# Side-chain replacements in a minibinder against a Lactobacillales iron-dependent repressor

The surface this binder covers is a stretch of helices and connecting loops, mostly in the C-terminal half of the target chain. The target is an iron-dependent repressor DNA-binding domain protein from Lactobacillales, and the sequence may represent just one domain of it.

Target sequence: MKGGPTLTPTQEKYLLAIDKLSEDKHLVKNRQIADFLEVKPSSVTEIMDRLVNQNIVQRISYQGVFLTSSGKKQVALLKERRRILSTFLTSYLDISKTKSPEIIDELLQVQSPLFFEKLDCYTAQETIESHIQYGS

Starting binder, 70 residues: MTARELYRRLSRKERAAFIAFEVLLSERNNSPGLSREERRRIRRGIRLFYRWLAGQSAAARELADRALAQ

Structure prediction before any mutation:
Amino acid sequence: MKGGPTLTPTQEKYLLAIDKLSEDKHLVKNRQIADFLEVKPSSVTEIMDRLVNQNIVQRISYQGVFLTSSGKKQVALLKERRRILSTFLTSYLDISKTKSPEIIDELLQVQSPLFFEKLDCYTAQETIESHIQYGS
Amino acid sequence: MTARELYRRLSRKERAAFIAFEVLLSERNNSPGLSREERRRIRRGIRLFYRWLAGQSAAARELADRALAQ
């Protein structure tokens, strides 16, 4: 929508899939992505076109795609936020592991660095006491 | 009983949930540029944390109720 591009939930799933499939620095083919995500190849093509236009993914004709430097930064951010949410929801709130993945996916869409900073700070014992003051 | 006094009665888990709840309320109230979908996602998060808090101690429920009333 605006000039500050936020990845959609679908785009985020594709980035994480590419990262997982390319653990050994191999280019990833659309078919591998389609099989991993259990989607049609045409859907992969549409999403890859958009990610290439956003400079998140680079395509090499006939060989596949890989994450750009910008794409790797996005994956790192998503993984960090997912780790924060997972620790918070399952380890601290005892929300069941069967329900937490859907909840995590929804909360990742809350585009608020403050939200994730506060959750991360809570898991770091040294910063817990600063949260006591936010209510005043 | 003040909100600060109620907060001090919360367990560690209740405090964590309440902090998350308050941040989401702040994002809903203080972010005028939110799309309809973004606002819906924030409200779902608010409901999730409220439901959890309301099932905990009386102090947690009271704090959550007060925060929603604002």
């Amino acid at each position: 929508m605006k000039g500050g591009p936020t990845l959609t939930p679908t785009q985020e799933k594709y980035l994480l899939a590419i990262d997982k499939l390319s653990e050994d620095k191999h280019l990833v083919k659309n078919r591998q992505i389609a099989d991993f995500l259990e989607v049609k190849p045409s859907s992969v093509t549409e999403i890859m076109d958009r990610l290439v236009n956003q400079n998140i993914v680079q395509r090499i004709s006939y060989q596949g795609v890989f994450l750009t430097s910008s794409g790797k930064k996005q994956v790192a951010l998503l993984k960090e936020r997912r780790r924060i949410l997972s620790t918070f929801l399952t380890s601290y709130l005892d929300i069941s592991k069967t329900k937490s993945p859907e909840i995590i996916d929804e909360l990742l869409q809350v585009q608020s660095p403050l939200f994730f900073e506060k959750l991360d700070c809570y898991t770091a014992q040294e910063t817990i006491e600063s949260h006591i003051q936010y209510g005043s | 009983m003040t909100a600060r006094e109620l907060y001090r009665r919360l367990s560690r888990k209740e405090r964590a949930a309440f902090i998350a709840f308050e941040v989401l309320l702040s994002e809903r109230n203080n972010s005028p540029g939110l799309s309809r979908e973004e606002r819906r996602r924030i409200r779902r998060g608010i409901r999730l944390f409220y439901r959890w808090l309301a099932g905990q101690s009386a102090a947690a429920r009271e704090l959550a109720d007060r925060a929603l009333a604002q």

Every structure and outcome here is a computer prediction of the interface, and none is a laboratory measurement. Each mutant makes one replacement in the binder and is compared with the baseline, the best design up to that point. The first baseline is the starting binder, which the prediction cannot place on the target with confidence.

## p.Phe18Ser

Phe18 is a large aromatic residue in the binder's second helix, with no contacts that can be trusted while the placement is uncertain. Exchanging it for serine makes no real difference to the prediction. The mutant is not reliably placed either, so it says little about this position, and the baseline stays.

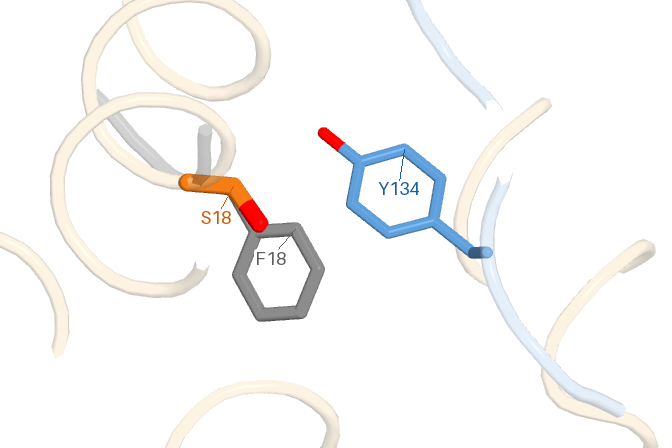
Close-up of p.Phe18Ser with target Tyr134, showing the old side chain in gray, the new one in orange and the target in blue. Dashes in these pictures mark polar contacts in a single prediction; the text follows the consensus of the predictions, so the two can differ.

## p.Lys13Phe

Also in the second helix, Lys13 trades its positive charge for an aromatic ring. Its partners in the starting design are likewise unknown. The replacement is expected to hurt and is dropped. The binder's position remains uncertain, leaving no contacts to explain the loss.

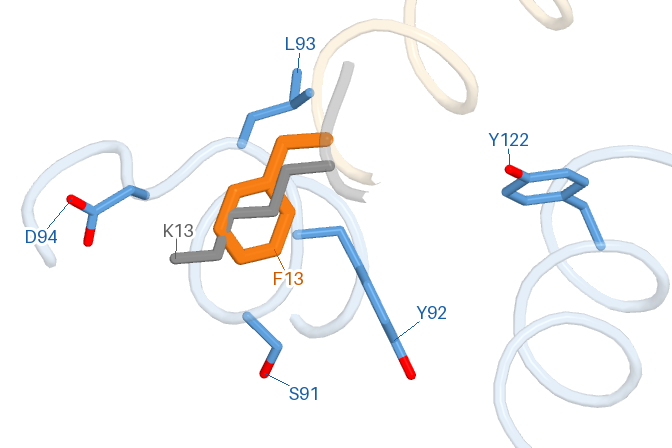
Close-up of p.Lys13Phe with target Tyr92, Leu93, Asp94 and Tyr122.

## p.Leu48Ile

Leu48, in the binder's third helix, has no dependable contacts yet. Isoleucine keeps its size and hydrophobicity but moves the branch closer to the backbone.

The mutant comes out far ahead in the prediction and becomes the baseline. The binder now has a defined placement, with Ile48 resting against target Ile103 and Leu107. Since the two side chains are isomers, shape probably decides the fit to this aliphatic patch, although there is no reliable leucine complex to compare.

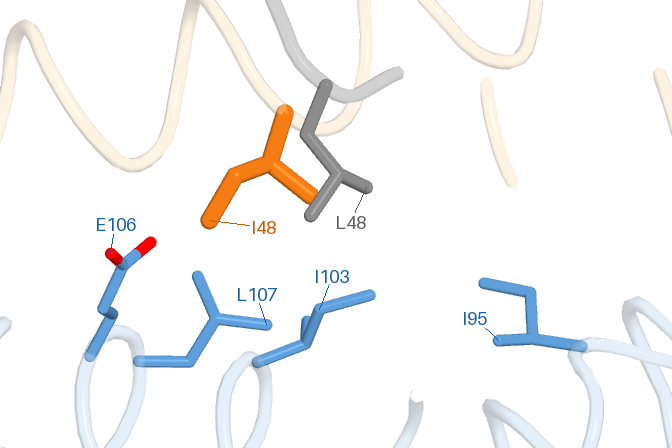
Close-up of p.Leu48Ile with target Ile95, Ile103, Glu106 and Leu107.

## p.Ala16Arg

In the second helix, Ala16 sets its methyl group against target Phe88 and Tyr122. With arginine here, the design comes out behind in the prediction, and alanine stays. Arg16 still meets Phe88 but has target Tyr92 as a partner in place of Tyr122. A charged group may be costly to accommodate among these aromatic rings.

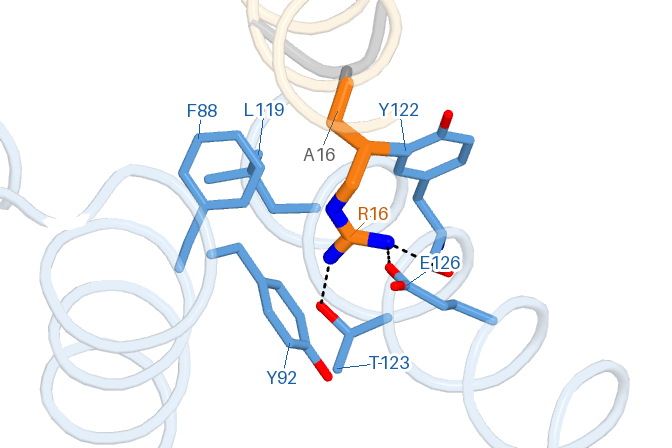
Close-up of p.Ala16Arg with target Phe88, Tyr92, Tyr122 and Glu126.

## p.Ala16Val

Valine adds a small hydrophobic branch where Ala16 meets target Phe88 and Tyr122. This is expected to hurt badly and is not kept.

Val16 retains those partners and adds target Tyr92 and Ile128, and binder Arg15 reaches Ile128 too. Farther away, however, binder Glu27, Arg44 and Trp52 lose their packing against target Ser112, Glu106 and Ile95, respectively. A branch right beside the backbone suits helices poorly and may alter how the binder sits, so local gains could come at a cost across the interface.

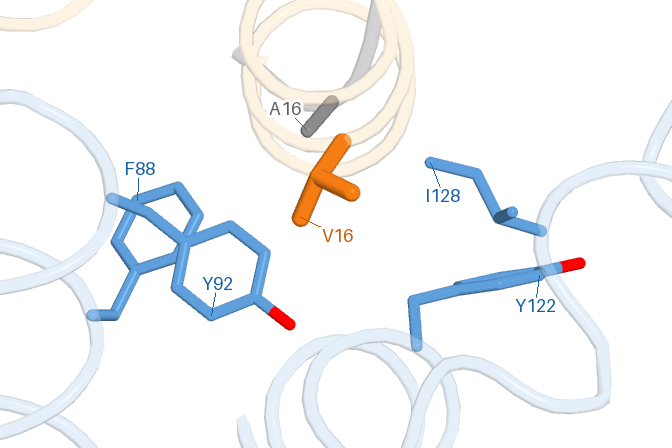
Close-up of p.Ala16Val with target Phe88, Tyr92, Tyr122 and Ile128.

## p.Leu24Ala

Leu24, farther along the second helix, lies against target Phe115. Trimming it to alanine puts the mutant far behind in the prediction, and leucine is retained. The binder no longer has a reliable placement at all. Leu24 appears to be a hydrophobic anchor whose space a methyl group cannot fill.

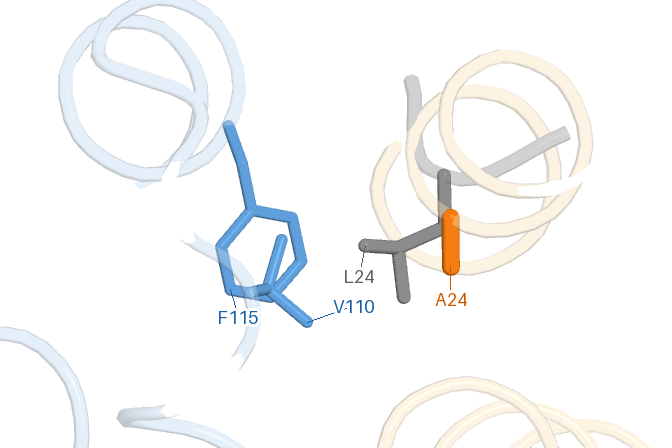
Close-up of p.Leu24Ala with target Val110 and Phe115.

## p.Glu27Trp

One helical turn on, Glu27 contacts Ser112 in a target loop. Tryptophan at this position is expected to hurt a great deal, so the baseline stands. Trp27 keeps Ser112 and also touches target Gln111. The contacts alone do not account for the loss, though a bulky, rigid ring may fit poorly against this polar loop.

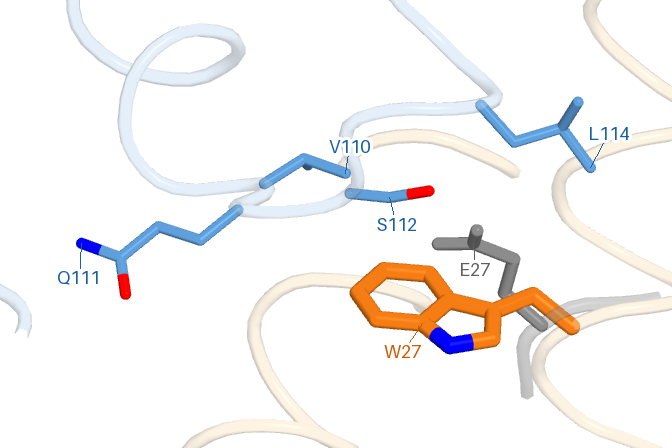
Close-up of p.Glu27Trp with target Val110, Gln111, Ser112 and Leu114.

## p.Ala16Leu

Leucine brings a longer hydrophobic side chain to the spot where Ala16 touches target Phe88 and Tyr122. The prediction puts it about level with the baseline, which keeps alanine.

Leu16 holds those contacts and adds target Tyr92, while its neighbors rearrange. Binder Ala20 moves from target Phe115 to Phe88, and binder Val23 from target Leu114 to Lys118. Binder Glu27 picks up Leu114, and binder Lys13 loses Tyr92. Because leucine is tolerated, size alone cannot explain the other results at position 16. Arginine's charge and valine's early branching are likelier causes.

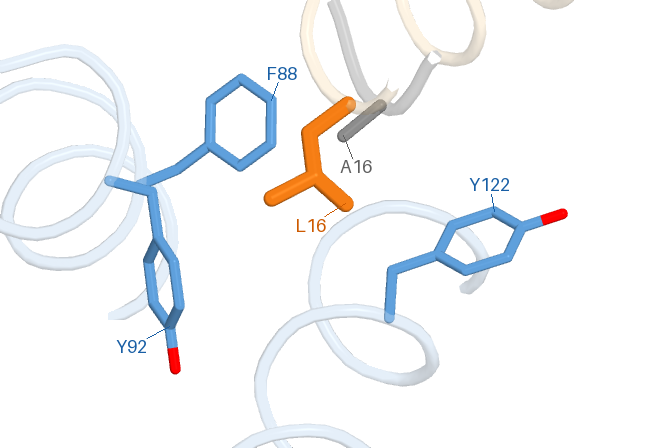
Close-up of p.Ala16Leu with target Phe88, Tyr92 and Tyr122.

## p.Arg4Gln

Arg4 belongs to the binder's first helix and has no consistent partner on the target. Glutamine is expected neither to help nor to hurt, and is not adopted. Gln4 also stays off the target, although binder Val23 gains a contact with target Lys118. The charge at position 4 seems unimportant to the interface.

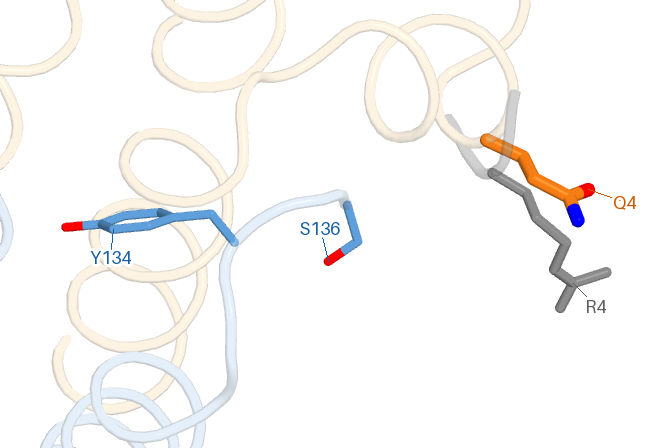
Close-up of p.Arg4Gln with target Tyr134 and Ser136.

## p.Gly45Ala

Gly45, in the third helix, just grazes target Leu107. Adding a methyl group is expected to help, and this mutant takes over as the baseline, carrying Ile48 with it.

Ala45 lightly touches both Leu107 and Val110 of the target. It may fill a small hydrophobic gap, and alanine also favors a helix more than glycine does. The gain comes even though binder Arg44 loses its packing against target Glu106 and binder Trp52 loses a hydrogen bond to the backbone of target Leu93.

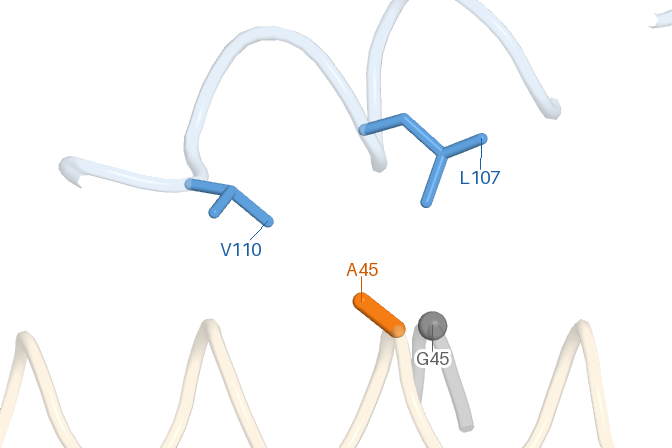
Close-up of p.Gly45Ala with target Leu107 and Val110.

## p.Ala45Ser

Serine adds a hydroxyl to Ala45, which is in light contact with target Leu107 and Val110. The result falls far behind in the prediction, and alanine remains.

Ser45 brushes the same residues along with target Glu106, and the hydrogen bond from binder Trp52 to target Leu93 returns. The hydroxyl probably pays a price for sitting beside hydrophobic side chains without a hydrogen-bond partner on the target. Serine's weaker preference for helices may add to the cost.

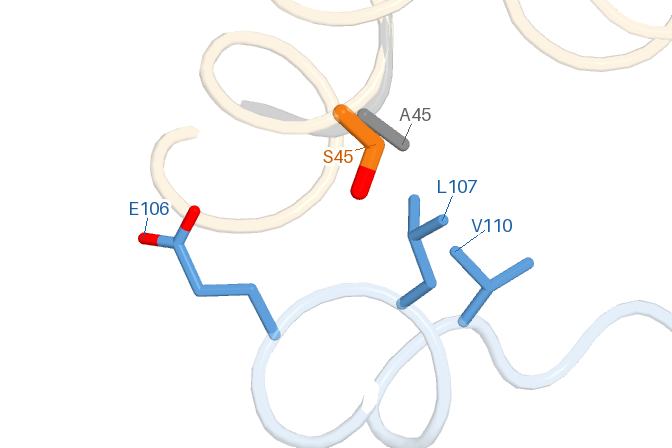
Close-up of p.Ala45Ser with target Glu106, Leu107 and Val110.

## p.Leu24Tyr

In the current baseline, Leu24 nestles against target Val110 and Phe115. Tyrosine is expected to hurt severely and is discarded.

The binder settles into a different position. Tyr24 leaves Phe115, lies against target Glu106, Leu107 and Val110, and hydrogen-bonds to Glu106. New contacts form elsewhere, but binder Lys13 loses its salt bridge with target Asp94, and binder Ile19 and Val23 part from target Tyr122 and Leu114. Taken with the alanine mutant, this suggests a site that needs filling but cannot take a long aromatic side chain with a polar tip.

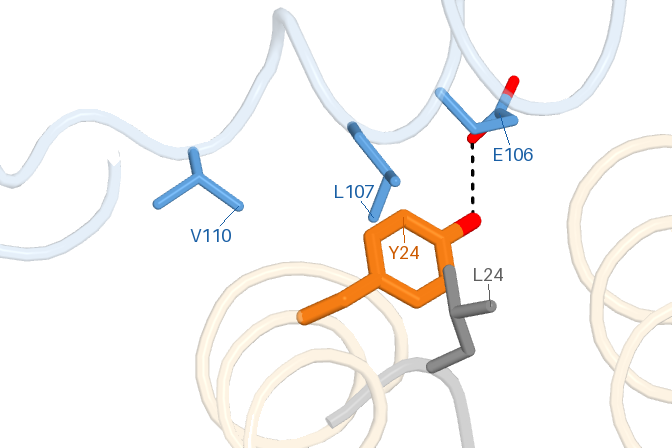
Close-up of p.Leu24Tyr with target Glu106, Leu107 and Val110, the old binder being overlaid on the new placement.

## p.Glu27Leu

Here leucine removes the charge of Glu27, which rests against target Ser112. The predicted outcome is essentially unchanged, and glutamate stays. Leu27 keeps the Ser112 contact, while binder Arg41 and Arg44 gain packing against target Pro9 and Glu106. The negative charge thus looks dispensable, which points to size or shape as the trouble with tryptophan.

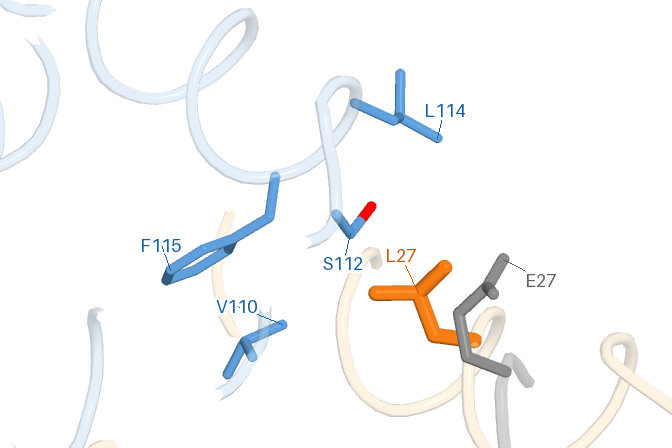
Close-up of p.Glu27Leu with target Val110, Ser112, Leu114 and Phe115.

## p.Ala3Pro

Ala3 sits at the start of the first helix and makes no lasting contact with the target. Proline comes out neither ahead nor behind in the prediction and is not carried forward. Pro3 remains clear of the target, and binder Trp52 regains its hydrogen bond to target Leu93 without evident benefit. Helices often accept proline in their first turn, which may explain the tolerance.

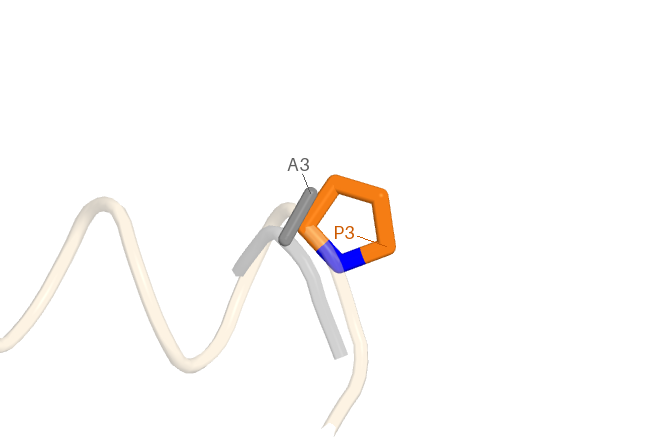
Close-up of p.Ala3Pro, with no target residue near enough to draw.

## p.Arg44Met

From the third helix, Arg44 forms a salt bridge with target Glu106. Methionine, long but uncharged, leaves the prediction about where it was, so the baseline is unchanged. Met44 only skims Glu106. The salt bridge apparently contributes little, as is common for charge pairs that water can reach.

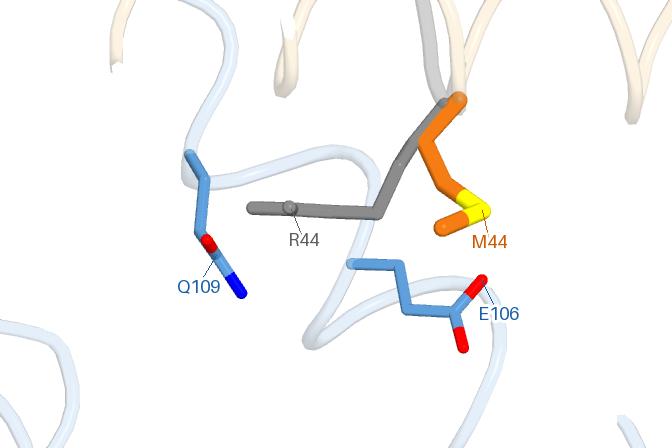
Close-up of p.Arg44Met with target Glu106 and Gln109.

## p.Arg41Tyr

A turn earlier in that helix, Arg41 leans on target Gln109. The tyrosine mutant roughly ties with the baseline in the prediction, and arginine is kept. Tyr41 makes the same contact, suggesting that either a long chain or a ring can serve here and that the charge is not needed.

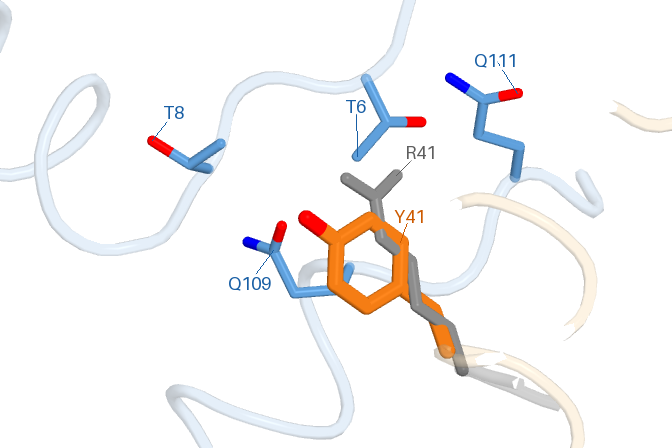
Close-up of p.Arg41Tyr with target Thr6, Thr8, Gln109 and Gln111.

## p.Lys13Glu

Lys13 now lies against target Tyr92 and forms a salt bridge with target Asp94. Reversing its charge is expected to hurt greatly, and lysine stays.

With Glu13, the prediction can no longer settle on a placement. The likely cause is that attraction to Asp94 gives way to repulsion. The earlier setback with phenylalanine is consistent with a preference for positive charge, although that comparison involves uncertain structures.

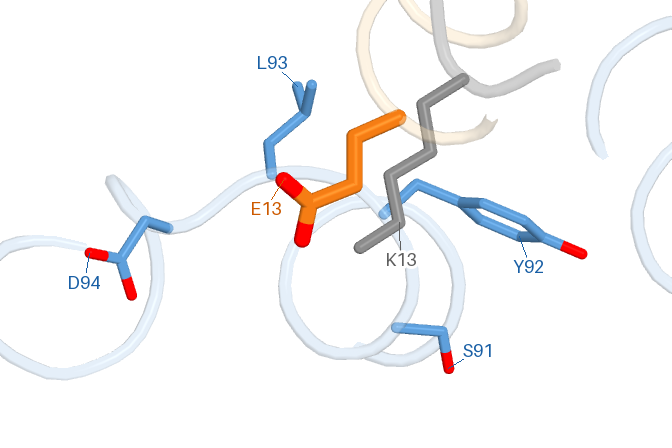
Close-up of p.Lys13Glu with target Ser91, Tyr92, Leu93 and Asp94.

## p.Ala17Gly

Ala17, in the second helix, makes only glancing contact with target Phe88 and Leu93. Removing its methyl group brings the design out ahead in the prediction, and the replacement joins the baseline.

Gly17 keeps the same light contacts. Binder Ala20 gains packing against target Phe88, and binder Lys13 shifts from target Tyr92 to lie against Leu93 and Asp94. Glycine usually destabilizes a helix, so the benefit may come from letting this one settle closer to the target.

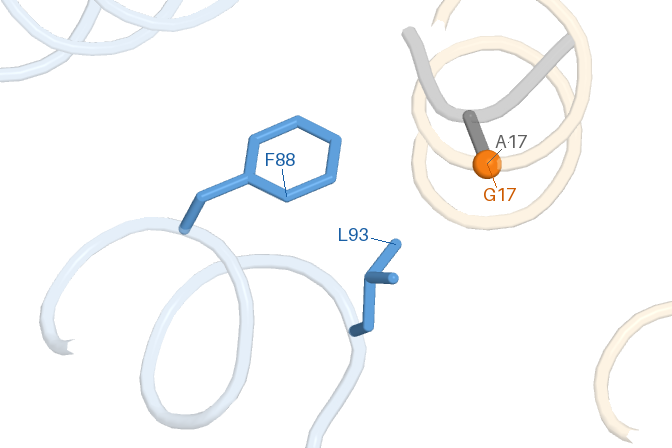
Close-up of p.Ala17Gly with target Phe88 and Leu93.

## The resulting design

The best design overall is p.Ala17Gly + p.Gly45Ala + p.Leu48Ile. It comes out far ahead of the starting binder, and its interface is predicted with confidence.

Final binder: MTARELYRRLSRKERAGFIAFEVLLSERNNSPGLSREERRRIRRAIRIFYRWLAGQSAAARELADRALAQ

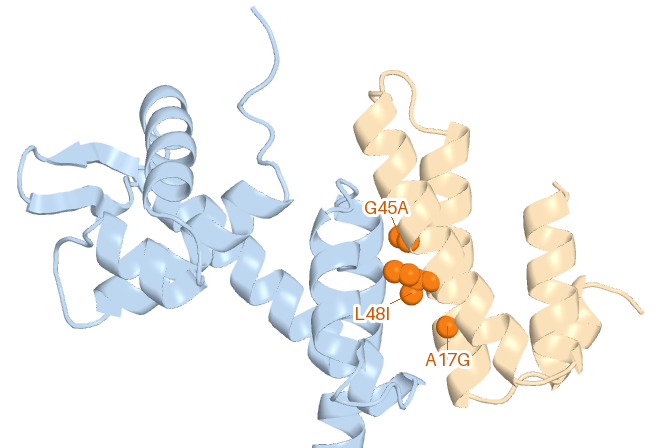
The whole final complex, with the target in pale blue, the binder in pale orange and the side chains that differ from the start as orange spheres.

## What this target wants from a binder

The predictions favor a closely fitted hydrophobic face built from the binder's second and third helices. They prefer isoleucine at binder position 48, against target Ile103, Glu106 and Leu107, and leucine at 24, against target Val110 and Phe115. Binder Phe49 lies among target Phe88, Leu89, Leu93, Leu107 and Phe115, and binder Trp52 meets target Leu93 and Ile95. Binder Ile19, Ala20 and Val23 extend this face, and binder Arg12 pairs with target Glu126. These last six binder positions are never replaced, so their preferences are untested.

Small residues are favored where the helices approach the target: glycine at binder position 17, alanine at 45, and alanine at 16, where leucine does about as well. Among the charges tested, the one that appears to matter is binder Lys13, opposite target Asp94. Binder positions 27, 41 and 44 each accept an uncharged substitute, and positions 3 and 4 lie off the interface.

The predictions argue against glutamate or phenylalanine at binder position 13, valine or arginine at 16, alanine or tyrosine at 24, tryptophan at 27 and serine at 45. Several of these add a contact or a hydrogen bond and still fall behind, so the modelled interface seems to reward side chains that fit their sites more than ones that simply reach more of the target.